The starting design is an 88-residue minibinder with four helices, modelled against a YecA family protein. Its first helix lays a row of lysines along an acidic stretch of the target. The second helix and the loop after it cover a more hydrophobic patch, and the third and fourth helices add contacts nearby.

Target sequence: MDDFEELSESQQRLDAMLTELGDDGMLLSELDGYLCGIAAGPELVAPETFLPLVWGGEDFDVPAVNQAELTSAVMARYEQINTELAEARYEPLYELDEEDGVIWEVWIAGFEAAIGLSFDAWEKLLQSHKESQAQEAAFGIMSLLAASDPAISDEDAKDPEMIKLQQDAPHLIPEIVGTLYRAHRLATPQTPIRSDAVGRNDPCPCGSGLKYKKCHGAS

Starting binder sequence: GKVEKKLKKKYKKKKESTEEFVKDIEEEIDLEDEEDLEEAKELLKEFFKGVFHLFDVKYYNYGLLDNEEFREMLKEFLEYLKEKLKRY

The two are predicted to dock like this:
Amino acid sequence: MDDFEELSESQQRLDAMLTELGDDGMLLSELDGYLCGIAAGPELVAPETFLPLVWGGEDFDVPAVNQAELTSAVMARYEQINTELAEARYEPLYELDEEDGVIWEVWIAGFEAAIGLSFDAWEKLLQSHKESQAQEAAFGIMSLLAASDPAISDEDAKDPEMIKLQQDAPHLIPEIVGTLYRAHRLATPQTPIRSDAVGRNDPCPCGSGLKYKKCHGAS
Amino acid sequence: GKVEKKLKKKYKKKKESTEEFVKDIEEEIDLEDEEDLEEAKELLKEFFKGVFHLFDVKYYNYGLLDNEEFREMLKEFLEYLKEKLKRY
Repeated sequence: MDDFEELSESQQRLDAMLTELGDDGMLLSELDGYLCGIAAGPELVAPETFLPLVWGGEDFDVPAVNQAELTSAVMARYEQINTELAEARYEPLYELDEEDGVIWEVWIAGFEAAIGLSFDAWEKLLQSHKESQAQEAAFGIMSLLAASDPAISDEDAKDPEMIKLQQDAPHLIPEIVGTLYRAHRLATPQTPIRSDAVGRNDPCPCGSGLKYKKCHGAS
Repeated sequence: GKVEKKLKKKYKKKKESTEEFVKDIEEEIDLEDEEDLEEAKELLKEFFKGVFHLFDVKYYNYGLLDNEEFREMLKEFLEYLKEKLKRY
């Protein structure tokens, strides 16, 4: 049914420490999306910059949690994510609801936080007139963020294509972030982007804006 | 559970940021004043850093628009945000 892996012992320990942070800390799945966004993003971000947000963006002030142990576990998962992305085998850690349905929205909320740390670089990528697979994947992220929004219009919520995107999201994410990682961290291009690769129902390439407006969730 | 609580807190924060942005534009920005329009672009950028999911193709180029185009886009965006706030 659901192909997503169970947590390893180290991941369970990380989850436990994150839970002890309380409301100010990231959830495990949120952290996973966050670290993936850092790893696959358009610029390198140092740990000194991205670690504070894991526990709320302020000085560490949670006596029940050993900060050095938490930091080591976060960095271990970050390095694991980088390795798995480089080997095209990354699988996101998703939260499950009471019926074992995948709550991918938590994961992408973490990814959004990573975008916030590198907003100028992401903006520049999305605004580029030069078509690329990285830009296409970035618009894929934007489409998924829009699909995760609980405040979408009633019309969009009933759109069969939006519903399918929401259903497919957990399986689309590895492909999208793998493309971003390859473009941003690996030296070897796979294939040139085809300018006609995007249909009405797919994330649109962006170079001019007008075509994207017609395809971007306009129904 | 704790997942639903976390998501609810995150969306409440996004709602509050959206309310603050709308208020700041309506109370502090004279749309006919070019210096105020430049301030509005800075406010919009800071807003998108926290609410990136609203950054779409017609808003991604806000910094490239001339003053008339930006003014029209901002008015349209404010109305969109006010409708969205009703759904939070």

Every structure here is a prediction, and every shift in binding is computed from those structures rather than measured. Each variant adds one mutation to the best design so far, and the mutation is carried forward only if the design scores better.

## Asparagine at position 62

What does Y to N at position 62 do to a binder whose Y62 hydrogen-bonds to the target's E123? Predicted affinity stays about the same, so tyrosine remains. The shorter N62 only grazes target Q127, but the binder's Y60 picks up a hydrogen bond to E123, which may cover the loss.

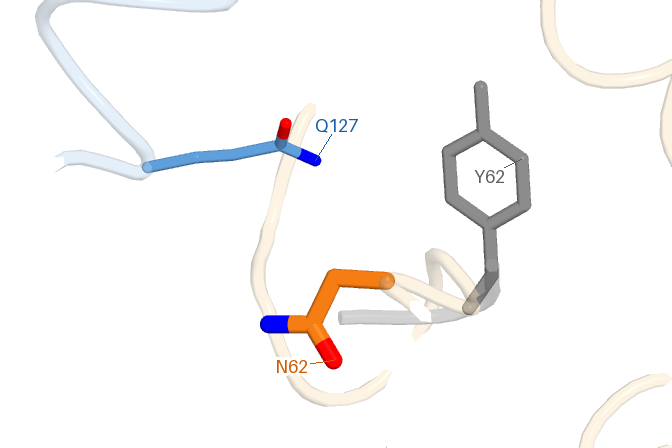
Y to N at position 62 near target Q127, with the old binder laid onto the new pose, the old side chain gray, the new one orange and the target blue. Only one of the repeated predictions is pictured each time, with dashes for its possible hydrogen bonds; a bond that most other predictions lack is treated as absent in the text.

## Leucine at position 11

Binder Y11 rests against target P150 and hydrogen-bonds to the backbone of S148, so how does Y to L at position 11 fare? The two designs score about level. Leucine gives up the hydrogen bond while still meeting P150, which suggests that the bond contributes little.

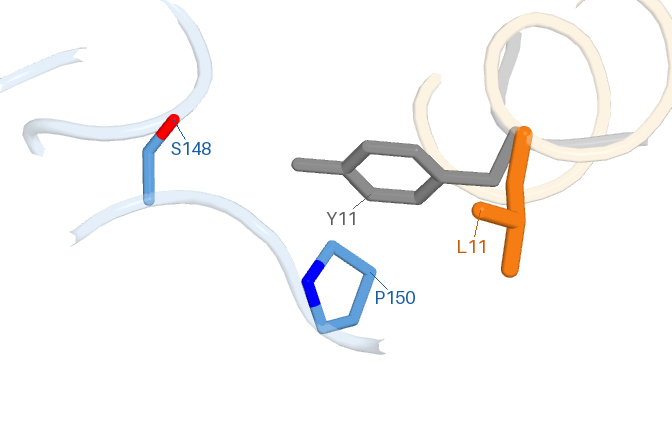
Y to L at position 11, with target S148 and P150.

## Phenylalanine at position 45

What follows from K to F at position 45, where the lysine lies against target F119 and forms a salt bridge with D120? Predicted affinity decreases, and K45 stays. The ring touches F119, D120 and E123, but the salt bridge is gone. A positive charge probably suits those two acidic neighbours better than a nonpolar ring does.

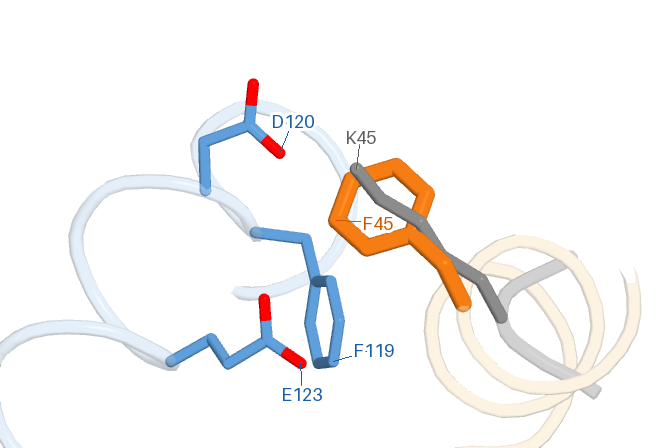
K to F at position 45, with target F119, D120 and E123.

## Valine at position 7

The binder's L7 sits against target V106, so does L to V at position 7 matter? This variant is a far poorer predicted binder and is set aside. It yields no reliable pose, so there are no new contacts to interpret. Valine is shorter than leucine and less comfortable in a helix, and either property could be responsible.

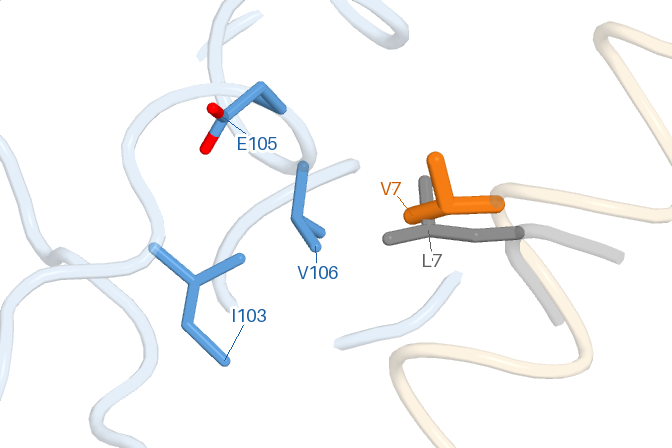
L to V at position 7, with target I103, E105 and V106.

## Arginine at position 6

Binder K6 touches target L27, forms a salt bridge with E30 and hydrogen-bonds to the backbone of G25. What comes of K to R at position 6? Predicted affinity increases, making this the best design so far.

R6 preserves those interactions, adds a hydrogen bond to the backbone of target D23 and fits closely against E30. Arginine's broad guanidinium group can donate hydrogen bonds in several directions, which likely suits this cluster of oxygen atoms.

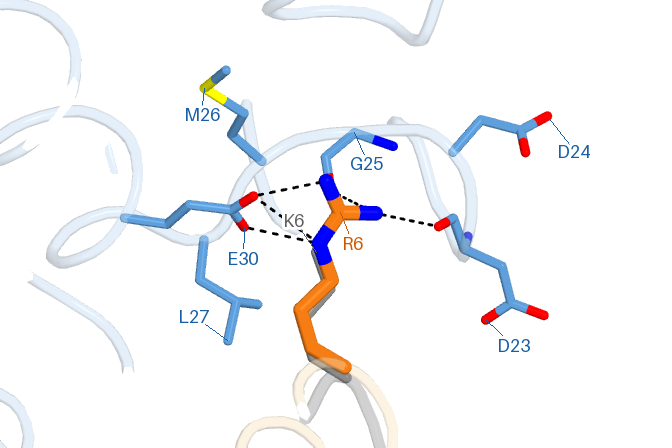
K to R at position 6, with target D23, G25, L27 and E30.

## Arginine at position 2

How about K to R at position 2, where the lysine now forms a salt bridge with target D15, hydrogen-bonds to T19 and touches L27? The score hardly moves, and K2 stays. R2 contacts T19 and L27 but makes no salt bridge with D15, so the larger group seems to offer no net benefit.

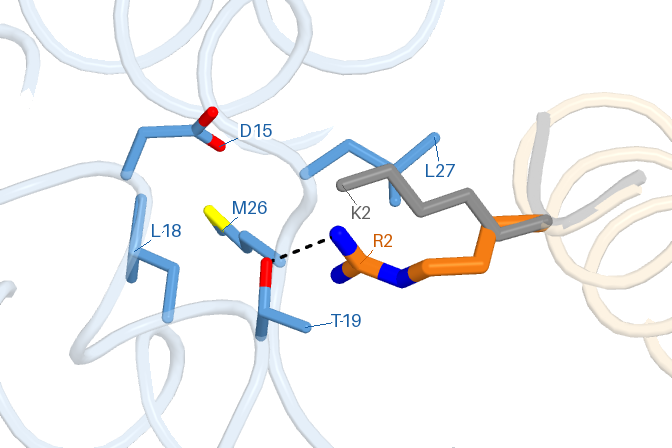
K to R at position 2, with target D15, T19 and L27.

## Tyrosine at position 87

Binder R87 lies along target A151, I152 and S153, with a hydrogen bond to the A151 backbone. Does R to Y at position 87 make a difference? Predicted affinity is essentially unchanged, and arginine remains. Tyrosine loses the hydrogen bond but covers the same loop, suggesting that coverage matters more here than charge.

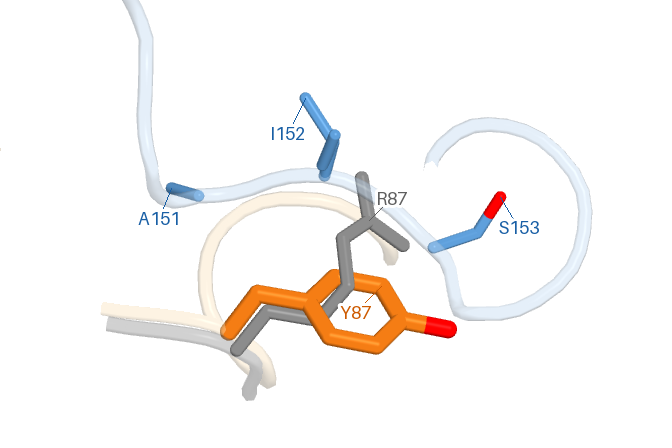
R to Y at position 87, with target A151, I152 and S153.

## Asparagine at position 62, alongside R6

With R6 in the binder and Y62 still hydrogen-bonded to target E123, what does Y to N at position 62 do? The variant is comparable by the score and is not kept. N62 just brushes target E123 and Q127, while binder Y60 again takes over the bond to E123, a plausible compensation.

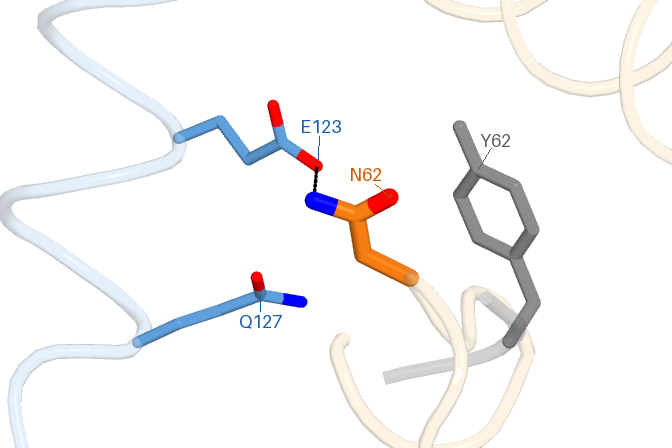
Y to N at position 62 near target E123 and Q127, with the old binder laid onto the new pose.

## Isoleucine at position 6

What happens with R to I at position 6, given arginine's contacts with target L27, E30 and the backbone of D23 and G25? Predicted affinity decreases sharply, so R6 stays. Isoleucine retains only the L27 contact, since its side chain can form neither hydrogen bonds nor salt bridges. The order of arginine, then lysine, then isoleucine points to polar interactions as this position's main contribution.

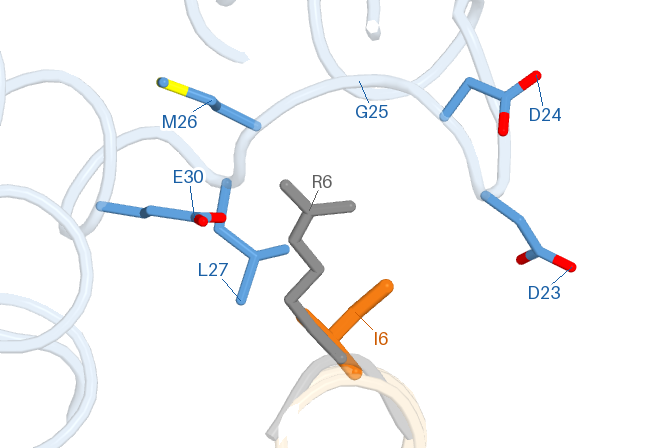
R to I at position 6, with target D23, G25, L27 and E30.

## Arginine at position 14

Binder K14 forms a salt bridge with target E112, so what is the effect of K to R at position 14? The result is an equally good predicted binder, more or less, and the mutation is not adopted. R14 makes the same salt bridge, apparently just standing in for lysine in this setting.

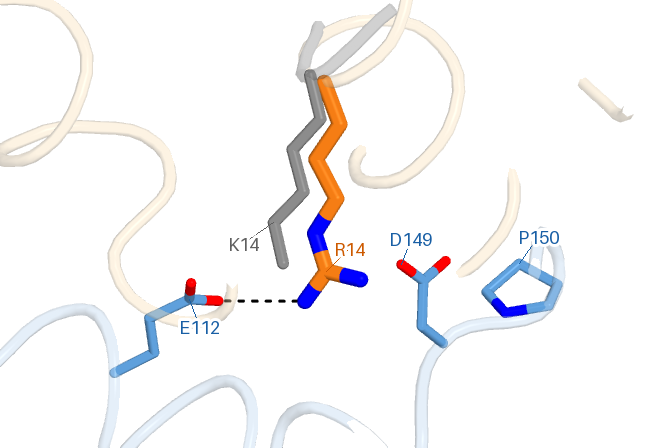
K to R at position 14, with target E112, D149 and P150.

## Tyrosine at position 53

In the binder's loop, H53 nestles against target L145 and D149, hydrogen-bonds to D149 and uses its backbone to bond with E112. How does H to Y at position 53 turn out? The variant is far inferior by the score, and histidine stays. No dependable pose emerges to explain why, though the larger ring may not fit the space that histidine occupies.

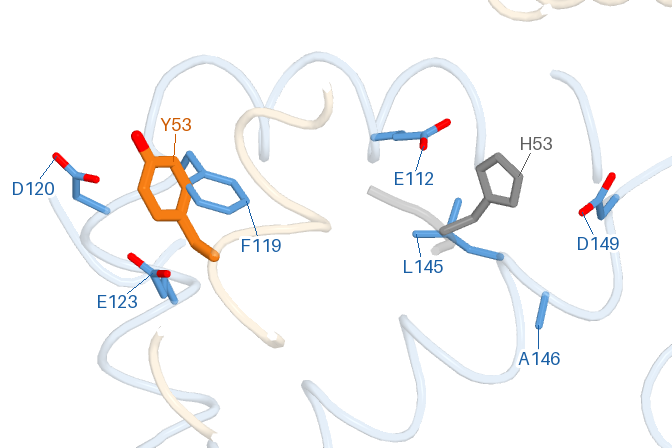
H to Y at position 53 near target E112, L145 and D149, with the variant laid onto the earlier design's pose.

## Proline at position 52

Binder F52 touches target E112, I115, F119, L126, M142 and L145, and its backbone hydrogen-bonds to E112. What does F to P at position 52 bring? It gives a better predicted binder, which becomes the best design so far.

P52 touches only E112 and I115, and the neighbouring H53 trades its hydrogen bond to target D149 for one to E112. These contacts do not readily explain the gain. Proline restricts the backbone, so one possibility is that it holds the loop in a shape that suits the target.

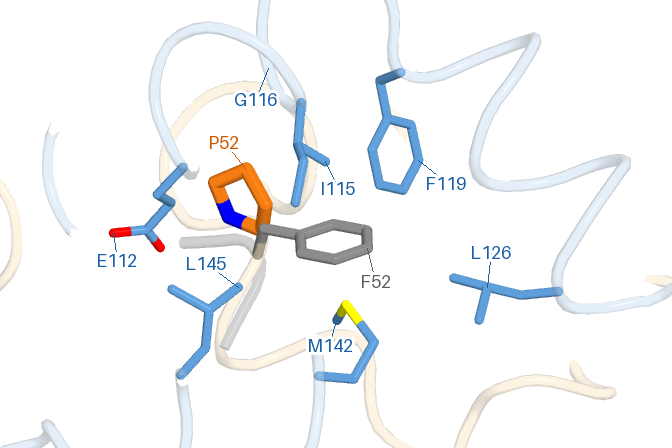
F to P at position 52, with target E112, I115, F119, L126, M142 and L145.

## Alanine at position 3

Does V to A at position 3 change anything, when the valine meets target L27, E95 and I103? Predicted affinity holds roughly steady, and V3 remains. Alanine reaches only I103, so the other contacts appear to carry little weight.

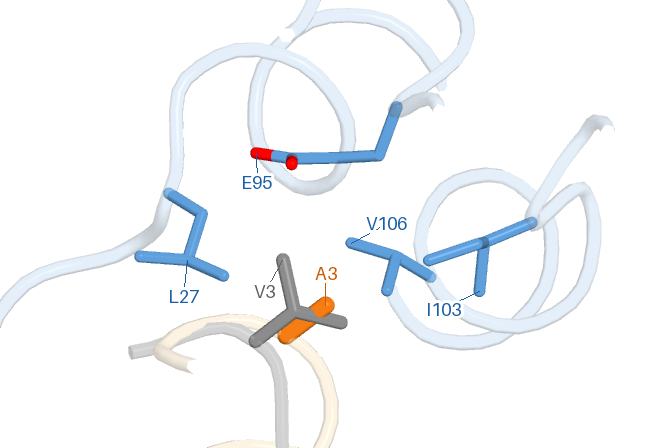
V to A at position 3, with target L27, E95, I103 and V106.

## Phenylalanine at position 62

What about Y to F at position 62, which removes the hydroxyl from the tyrosine that bonds to target E123? The designs are about even by the score, and Y62 stays. F62 makes only glancing contact with E123. Together with the asparagine variants, this suggests that the tyrosine's hydrogen bond is dispensable.

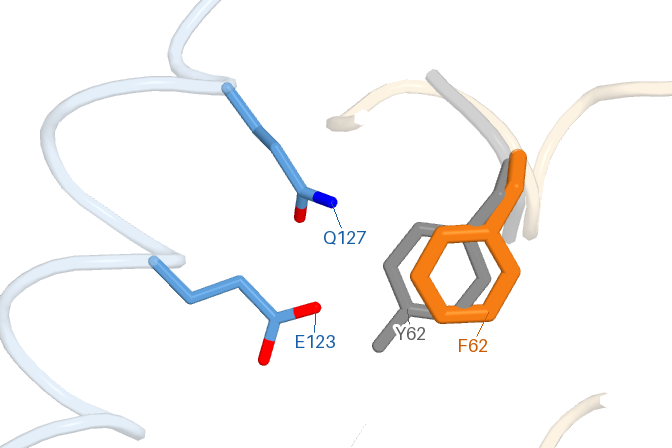
Y to F at position 62, with target E123 and Q127.

## Tyrosine at position 55

Binder F55 now sits among target F119, E123, L126 and Q127, so how does F to Y at position 55 compare? There is no clear change in predicted affinity, and phenylalanine is retained. Y55 keeps most of the packing and hydrogen-bonds to Q127. That bond may do little more than repay the cost of taking the hydroxyl away from water.

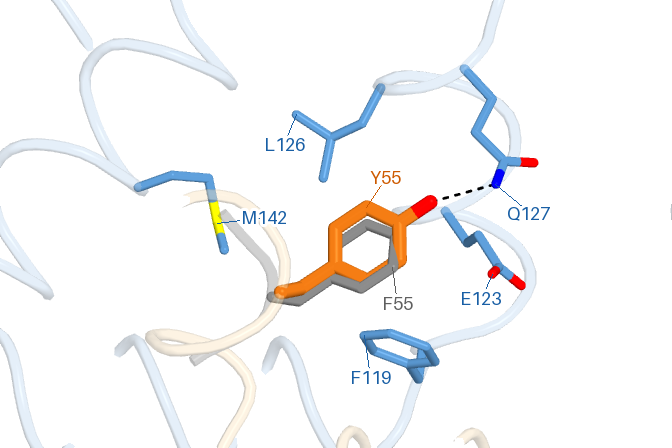
F to Y at position 55 near target F119, E123, L126 and Q127, with the old binder laid onto the new pose.

## Arginine at position 14, alongside P52

The binder now carries P52, and its K14 still pairs with target E112. What does K to R at position 14 do in this setting? Predicted affinity increases, and the mutation is kept.

R14 forms salt bridges with both E112 and D149, while binder F55 gains a contact with target M142. The second salt bridge, absent when this mutation was tried earlier, is the likely reason. The binder's H53 released its hydrogen bond to D149 when proline arrived, which may have left that acid available.

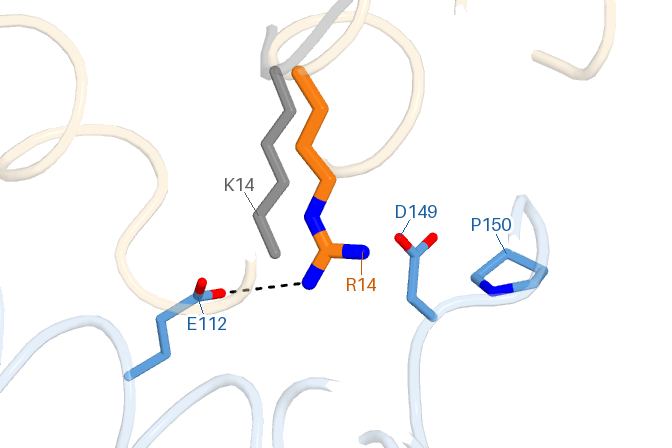
K to R at position 14 in the binder carrying P52, with target E112, D149 and P150.

## What the predictions favor

The best design overall combines K to R at position 6, F to P at position 52 and K to R at position 14. By the score, it is far superior to the start.

Final binder sequence: GKVEKRLKKKYKKRKESTEEFVKDIEEEIDLEDEEDLEEAKELLKEFFKGVPHLFDVKYYNYGLLDNEEFREMLKEFLEYLKEKLKRY

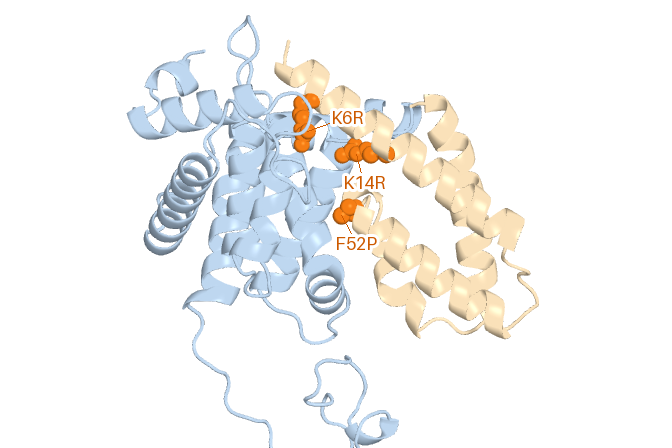
The whole final complex, with the target pale blue, the binder pale orange and the side chains that differ from the start as orange spheres.

The predictions favor positive side chains placed where they can reach several of the target's oxygen atoms. That means arginine at binder position 6, facing target E30 and the D23 backbone, and arginine at 14, between target E112 and D149, although the latter helps only in the design with P52. At position 45, lysine is preferred to phenylalanine beside target D120 and E123.

Shape appears to matter as well. The predictions favor leucine at binder position 7 against target V106, and a loop with proline at 52 and histidine at 53 over target E112, I115 and L145. Either phenylalanine or tyrosine serves at 55, against target F119 and L126. Binder positions 2, 3, 11, 62 and 87 tolerate the mutations tried, and gaining or losing a lone hydrogen bond often makes little difference.

The changes to avoid most are those with the largest predicted losses: replacing the charge at position 6 with isoleucine, shortening L7 to valine and enlarging H53 to tyrosine.